# Nanobody designs against ABC-three component system middle component 6

The target was ABC-three component system middle component 6 from Acinetobacter baumannii.

Target sequence: MLILNESRPEISLYYLGALLIKLINEGDIHEIYLSELYILFNNTNPISFNRFMLVLDWLYIIGVIKTTVEGKILCTLKN

Starting nanobody, numbered sequentially along the chain: QVQLVETGGGLVQAGGSLRLSCAASGNTFSKYNYGWFRQAPGKQRELVAAIYKGNITAYADSVKGRFTISRDNTKGSVYLQMNSLKPEDTAVYYCAAGLQILSEGGEYYWGRGTQVTVSS

The predicted pose of the binder on its target:
């Protein structure tokens, strides 16, 4: 693997999480299917699906997002 | 609730450009997200580009770098600038509006479509 050490996973997840929060706020997104959110984010911020899921897990752990029984992402951010 | 009217289609040679316009009627333009879809004869309708609030966009891989979607919230219009057109881009292009425009099975409002024909 030729990945350089400037790509630390935990720093990348924090940064990618901030970019995703910014996208959600700019788009005024309150509820969205996971697949739709991935398409939007990946189009602007190229990312593998596996890493995107890690970013979502991080946002879930810190309480920024929740899930519905229908498999949608609920965004609990205020302003 | 919202009515959509597409204009700007036509015949163009490969390598040429067209600009599609979608006028949205009603007081609810800012409520919805918008997309351009296309359907060639014998094929399934496919997403070309979508634009969400905050000018967040998504493009099909086949059109990235060639097509640009935009919206004018003042005029209540959505546009698709199509550059470097290929014969494969030949299709009827539809404007769509919805709260969830990228999800399978979403409820969309559709325009009538406008024909785009790209000759070789």
């Amino acid at each position: 693997m030729l990945i350089l050490n400037e790509s630390r996973p935990e720093i990348s997840l924090y940064y990618l999480g901030a970019l995703l929060i910014k996208l959600i706020n700019e788009g005024d997104i309150h509820e969205i299917y996971l697949s739709e959110l991935y398409i939007l984010f990946n189009n602007t911020n190229p990312i593998s699906f596996n890493r995107f899921m890690l970013v979502l897990d991080w946002l879930y752990i810190i309480g920024v997002i929740k899930t519905t029984v229908e498999g949608k992402i609920l965004c609990t951010l205020k302003n | 609730q919202v009515q959509l009217v597409e204009t700007g289609g036509g015949l163009v040679q490969a390598g040429g450009s067209l600009r599609l316009s979608c006028a949205a009627s009603g007081n609810t333009f800012s409520k919805y997200n918008y997309g351009w879809f296309r359907q060639a004869p014998g094929k399934q309708r496919e997403l070309v580009a979508a634009i969400y609030k905050g000018n967040i966009t998504a493009y099909a891989d086949s059109v990235k770098g060639r097509f640009t979607i935009s919206r004018d919230n003042t005029k209540g219009s959505v546009y698709l600038q199509m550059n470097s057109l290929k014969p494969e881009d030949t299709a009827v292009y539809y404007c769509a509006a919805g709260l969830q425009i990228l999800s399978e099975g979403g409820e969309y409002y559709w325009g009538r479509g406008t024909q785009v024909t790209v000759s070789s």

All structures and effects on binding described here came from computation rather than experiment.

## G54A and S103E

In the nanobody's CDR2, G54 grazed target E26. In CDR3, S103 lay against target Y33 and hydrogen-bonded to E36 through backbone. With G54A and S103E, the design ranked lower than the start. It could not be placed reliably on the target. A glutamate near target E36 may have been repelled, though the two substitutions were not separated.

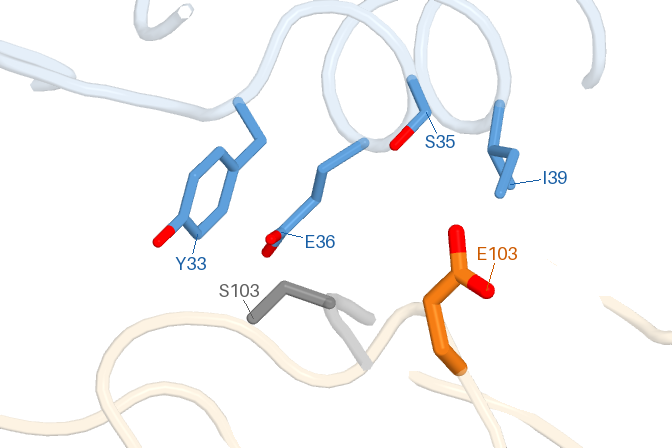
S103E overlaid on the earlier pose, with the old side chain gray, the new one orange and target Y33, S35, E36 and I39 blue. The close-ups each come from a single predicted structure, whose polar contacts are dashed; a bond that most other predictions lack is treated as absent in the text.

## Y52F

Y52F removed the hydroxyl from a CDR2 tyrosine that hydrogen-bonded to target E36 and rested against E36 and L40. This design was predicted to bind worse than the start. No dependable binding arrangement emerged. Since the ring remained, the hydroxyl's bond to the target carboxylate was probably the important loss.

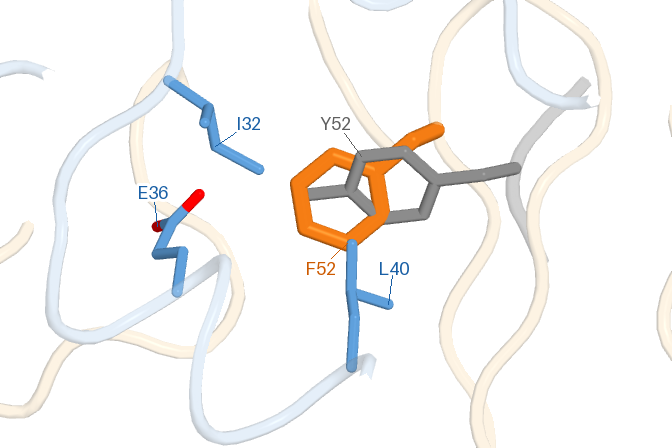
Y52F with target I32, E36 and L40.

## N55D and S103Y

N55D changed a CDR2 residue without lasting target contact, while S103Y replaced the serine beside target Y33 and E36. The pair ranked higher than the start and became the best design so far.

D55 made no lasting contact either. Y103 lay against target Y33 and E36, without the serine's backbone hydrogen bond. Elsewhere, nanobody I56 reached target L40, while Y52 lost its packing against E36, Q100 its bond to the E31 backbone, and I101 its backbone bond to E36. A broad ring against target Y33 may have outweighed those losses, but an effect of the new charge at 55 could not be excluded.

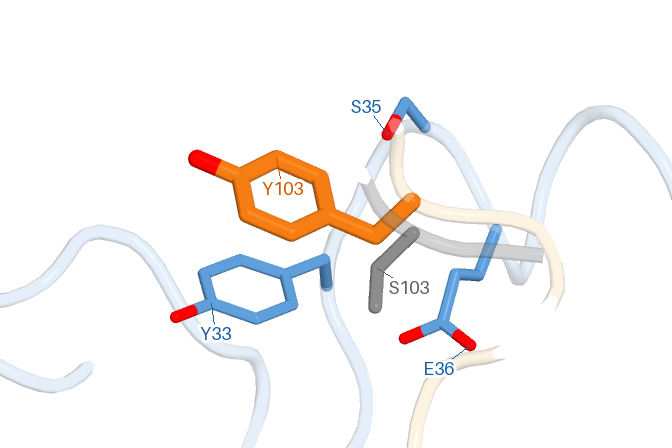
S103Y with target Y33, S35 and E36.

## G54H

G54H put an imidazole ring where the nanobody's glycine had brushed target E26 and G27. The design ranked far lower than the best design so far. Its placement was uncertain, and the glycine's faint contacts did not explain so large a drop.

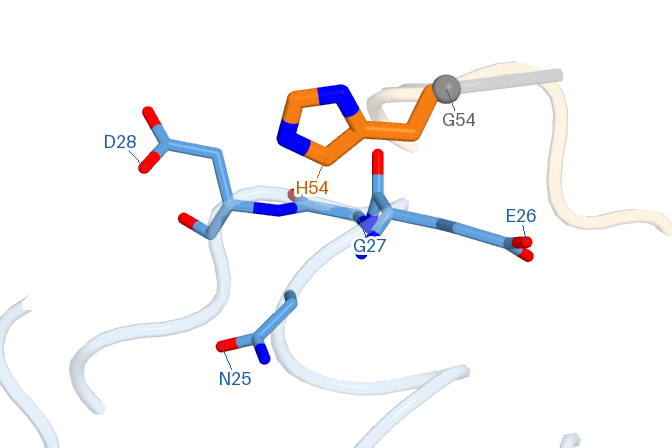
G54H overlaid on the earlier pose, near target N25, E26, G27 and D28.

## K53Y, L99S and I101V

K53 in CDR2 leaned on target G27, and L99 and I101 in CDR3 only skimmed target E36. Combining K53Y, L99S and I101V gave much worse predicted binding. No reliable complex was found. Losing a positive charge near the target's acidic E26 and D28 was one possible cause, as was altered support for CDR3.

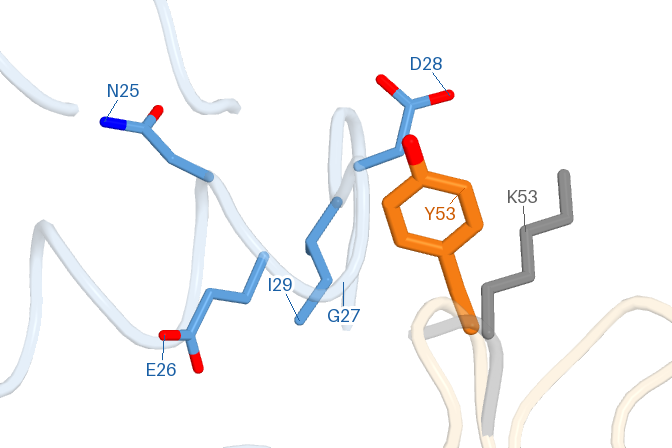
K53Y overlaid on the earlier pose, near target N25, E26, G27, D28 and I29.

## K53T and Y103M

K53T shortened the residue touching target G27, and Y103M exchanged the ring against target Y33 and E36 for a flexible chain. This design fell far below the best design so far, with no trustworthy placement. The lysine's reach, the tyrosine's flat surface or both may have been missed.

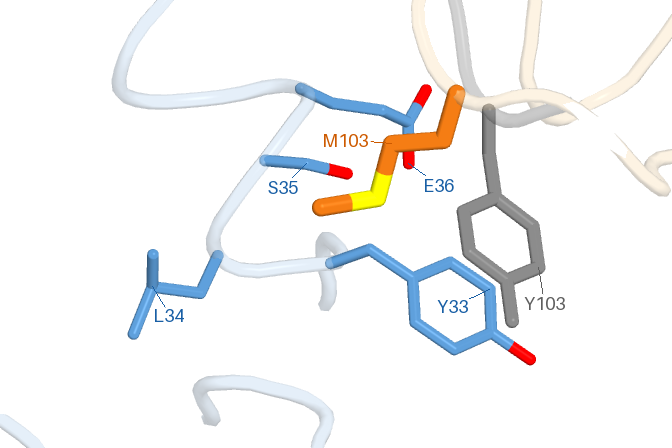
Y103M overlaid on the earlier pose, near target Y33, L34, S35 and E36.

## K53R, T57S and L102V

Three substitutions came together: K53R beside target G27, T57S where CDR2 grazed target N43, and L102V where CDR3 pressed against target E36, I39 and L40. The result was predicted to bind far worse, and its position on the target was unresolved. Valine may have been too short to cover I39 and L40. Arginine preserved the charge at 53, so retaining that charge was not enough in this combination.

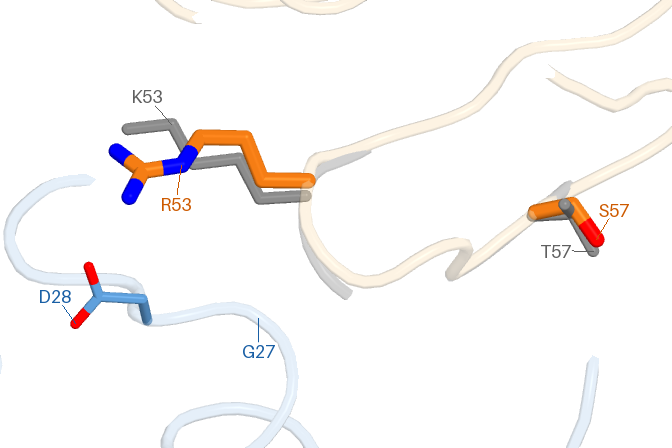
K53R and T57S overlaid on the earlier pose, with target G27 and D28.

## Y52I and Q100K

Nanobody Y52 hydrogen-bonded to target E36 and touched L40, while Q100 in CDR3 lay against target Y33 and E36. With Y52I and Q100K, the design ranked much lower. It had no reliable placement. Isoleucine could not supply the tyrosine's hydrogen bond, and a lysine near E36 apparently did not compensate, or did harm of its own.

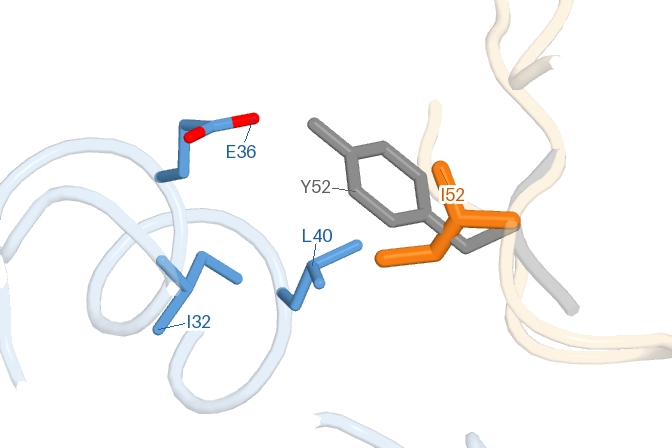
Y52I overlaid on the earlier pose, near target I32, E36 and L40.

## A58T

A58T added a methyl and a hydroxyl to the small CDR2 residue resting on target N43. Predicted binding was far worse than for the best design so far. The complex was too uncertain to assign contacts. Extra bulk or a poorly satisfied hydroxyl near the target helix might have been responsible.

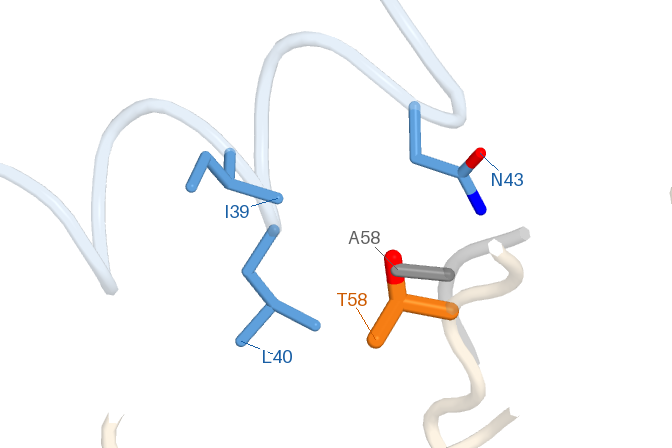
A58T with target I39, L40 and N43.

## A58V, Q100W and Y103S

A58V enlarged the residue against target N43, while Q100W and Y103S replaced two residues that touched target Y33 and E36. The combination ranked lower than the best design so far.

V58 reached target I39, L40 and N43, so a branched side chain could be accommodated there. W100 lay along target E31, I32 and Y33. S103 touched Y33 and hydrogen-bonded to E36 through both backbone and side chain. Nanobody Y52 regained its packing against E36 and I101 its backbone bond to it, but I56 lost target L40 and Y59 lost a backbone bond to N43. The new contacts may not have offset looser CDR2 seating and the missing ring at 103.

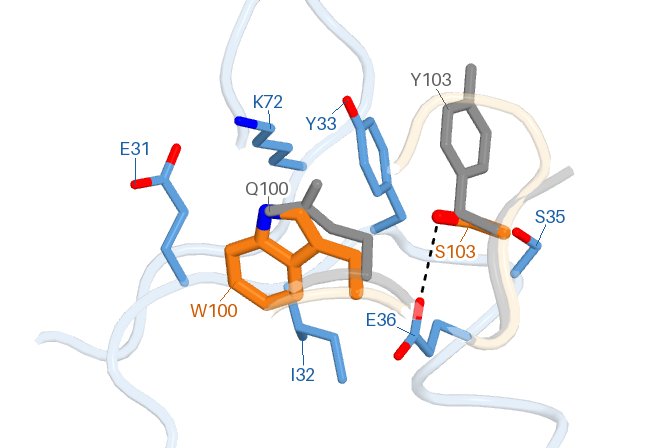
Q100W and Y103S with target E31, I32, Y33, S35, E36 and K72.

## G54E, A58K and Y103N

Nanobody G54 skimmed target E26 and G27, A58 met N43, and Y103 covered Y33 and E36. Introducing G54E, A58K and Y103N sent the design far down the ranking, with no dependable arrangement on the target. Each was a plausible cause: an acid beside an acidic patch, a long charged chain in place of alanine, and the loss of an aromatic surface.

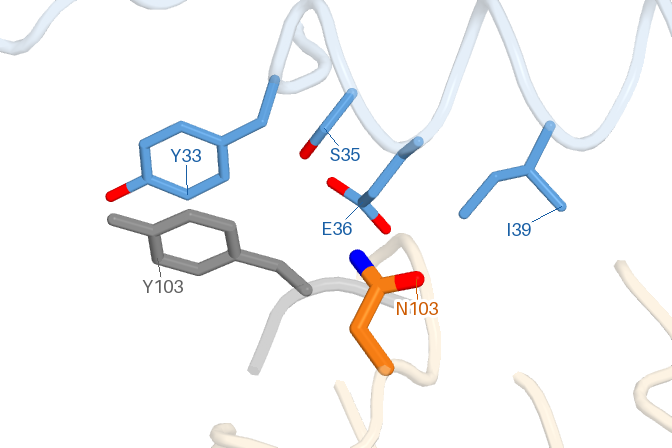
Y103N overlaid on the earlier pose, near target Y33, S35, E36 and I39.

## Q100N

Q100N shortened the glutamine lying against target Y33 and E36 by one methylene. The design was predicted to bind better and became the best design so far, keeping N55D and S103Y.

N100 retained those contacts and added a hydrogen bond to E36, while nanobody K53 came to touch target D28. This substitution stood alone, so the gain belonged to it. The shorter chain probably held its amide at a more suitable distance from E36.

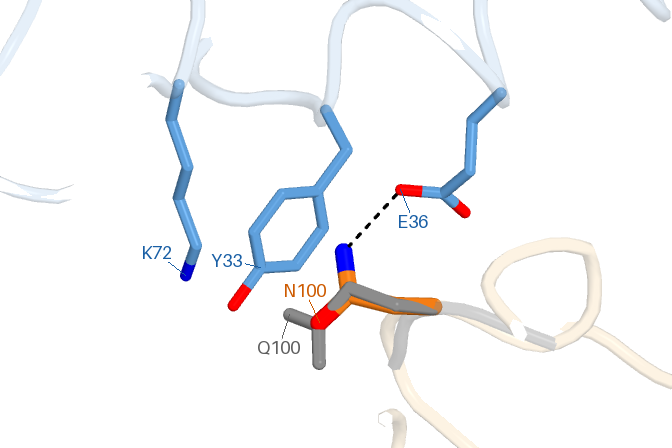
Q100N with target Y33, E36 and K72.

## Y52V

Y52V placed a small hydrophobic residue where the tyrosine had bonded to target E36 and touched L40. It ranked far lower than the best design so far and could not be positioned reliably. Like phenylalanine and isoleucine, valine lacked a side-chain hydrogen-bond donor, which strengthened the case for the tyrosine hydroxyl.

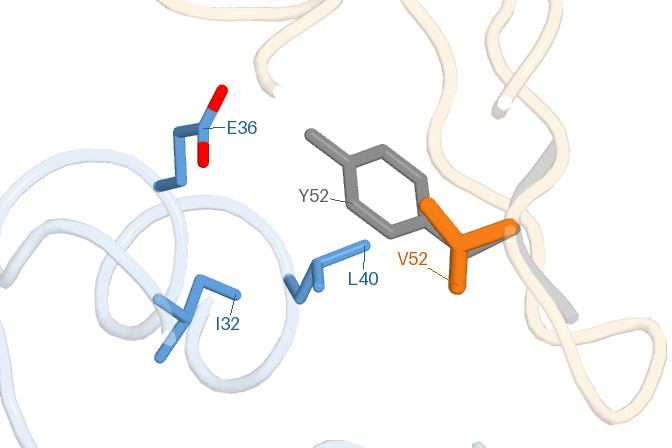
Y52V with target I32, E36 and L40.

## G54H, Y59F and L99I

G54H replaced the glycine grazing target E26 and G27, Y59F changed a CDR2 residue whose backbone bonded to target N43, and L99I altered a residue skimming target E36. The design ranked about level with the best design so far and was not carried forward.

H54 settled against E26 and G27, F59 kept the backbone bond, and I99 remained marginal. Nanobody K53 lost target D28, so gains and losses may have cancelled. Histidine could evidently fit at 54, and its earlier result probably depended on the surrounding sequence.

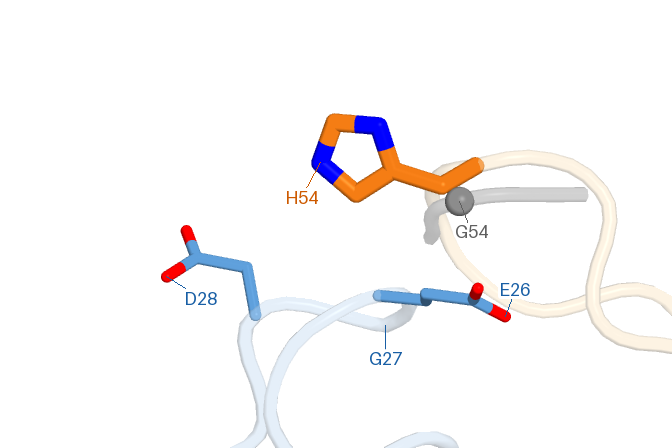
G54H with target E26, G27 and D28.

## G54H, I101V and Y108R

Here G54H, again at the glycine by target E26 and G27, accompanied two CDR3 substitutions. I101V trimmed a residue that brushed target E36, and Y108R changed one without lasting target contact. This design ranked higher, and all three substitutions entered the best design so far.

H54 lay against target G27 and D28, while nanobody K53 lost its contact with D28. T57 gained a backbone hydrogen bond to target N43. V101 still only brushed E36, and R108 made no lasting contact. Better CDR2 seating or added positive charge toward an acidic target face may have helped, but no single substitution could be credited.

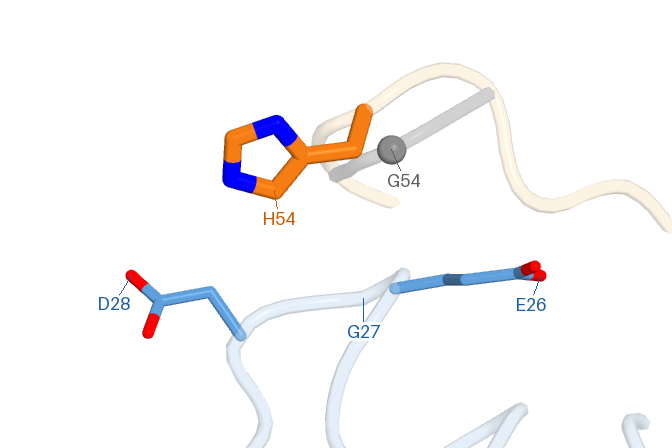
G54H beside target E26, G27 and D28.

## Y59K and Y103F

Y59K changed the residue whose backbone bonded to target N43, and Y103F removed the hydroxyl from the ring against target Y33 and E36. The pair was predicted to bind worse than the best design so far.

Both positions kept those contacts, but framework K64 lost a hydrogen bond to the backbone of target N43. The new lysine may have repelled K64, although the missing hydroxyl at 103 could also have mattered.

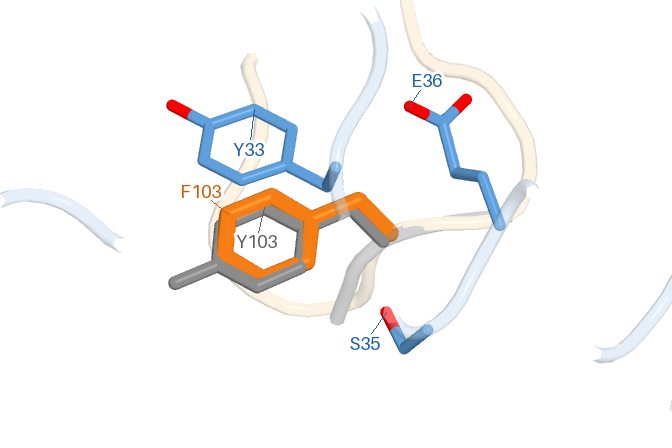
Y103F with target Y33, S35 and E36.

## I56R

I56 in CDR2 nestled against target L23, G27 and L40. With I56R, the design dropped far below the best design so far. No reliable complex was obtained. A long charged side chain was probably a poor match for the two leucines, despite the acidic residues nearby.

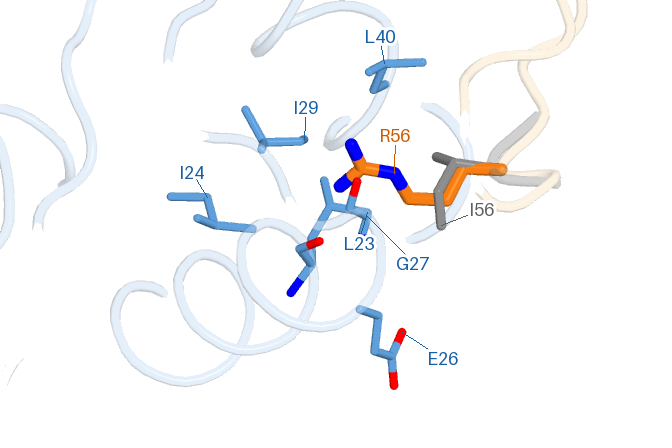
I56R overlaid on the earlier pose, near target L23, I24, E26, G27, I29 and L40.

## L99P

L99P introduced proline into CDR3 at a residue that only grazed target E36. The design ranked lower. P99 kept the same faint contact, so the interface offered no clear explanation. Proline may have restricted the loop's backbone unfavorably.

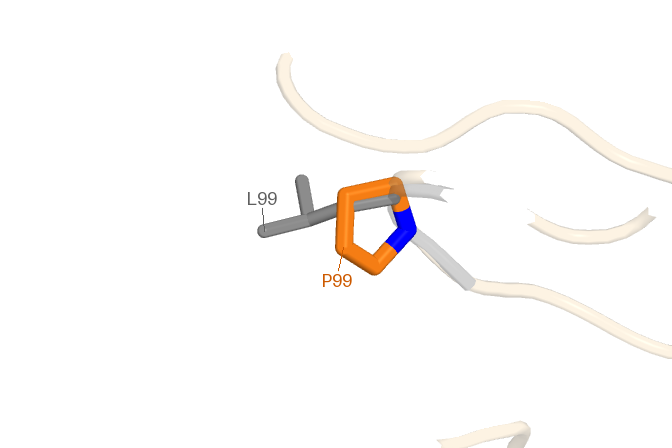
L99P, with no target residue close enough to be drawn.

## L102Y and Y103N

L102Y enlarged the leucine against target E36, I39 and L40, and Y103N removed the neighboring ring from target Y33 and E36. Predicted binding became much worse, and the nanobody's placement was uncertain. Tyrosine may have fitted poorly at the leucine's site, while asparagine offered Y33 little surface. Their separate effects remained unknown.

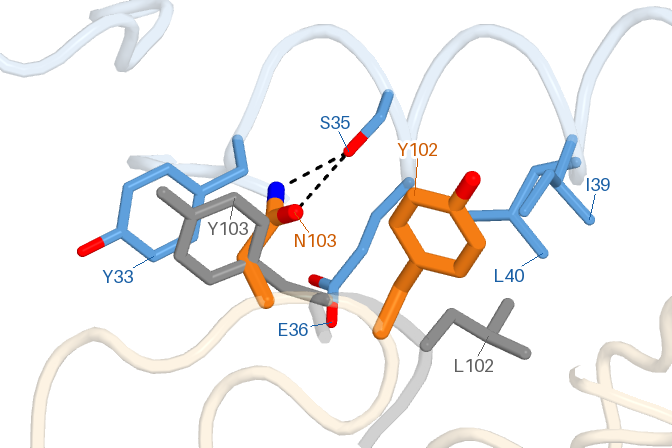
L102Y and Y103N overlaid on the earlier pose, near target Y33, S35, E36, I39 and L40.

## The final design and what the target favors

The best design overall carried G54H, N55D, Q100N, I101V, S103Y and Y108R. It ranked far higher than the start, although its predicted interface was only moderately certain.

Final sequence: QVQLVETGGGLVQAGGSLRLSCAASGNTFSKYNYGWFRQAPGKQRELVAAIYKHDITAYADSVKGRFTISRDNTKGSVYLQMNSLKPEDTAVYYCAAGLNVLYEGGERYWGRGTQVTVSS

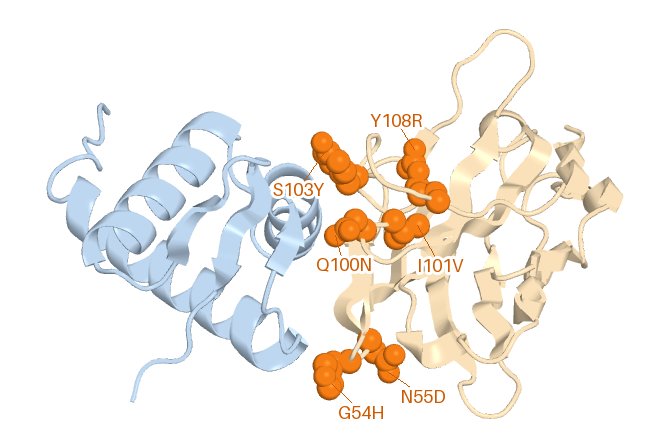
The whole final complex, with the target pale blue, the nanobody pale orange and side chains that differ from the start as orange spheres.

The predictions favored neutral hydrogen-bond donors around target E36: tyrosine at nanobody position 52 and asparagine at 100, both supported by single substitutions. They also favored aliphatic cover for the target's helical L23, I39 and L40, supplied by I56 and L102, and tyrosine at 103 against target Y33. The evidence for 102 and 103 came only from combined changes.

At target N43, the favored arrangement was a small A58, flanked by backbone hydrogen bonds from T57 and Y59 and supported by framework K64. Histidine at 54 suited the target's G27–D28 edge only in some sequence contexts. Every design that replaced K53 ranked far lower, though each carried other substitutions too.

The predictions argued against nonpolar replacements for Y52, arginine at 56, threonine at 58 and proline at 99. More tentatively, they disfavored resizing L102 or placing glutamate at 54 or 103, next to the target's own acidic residues.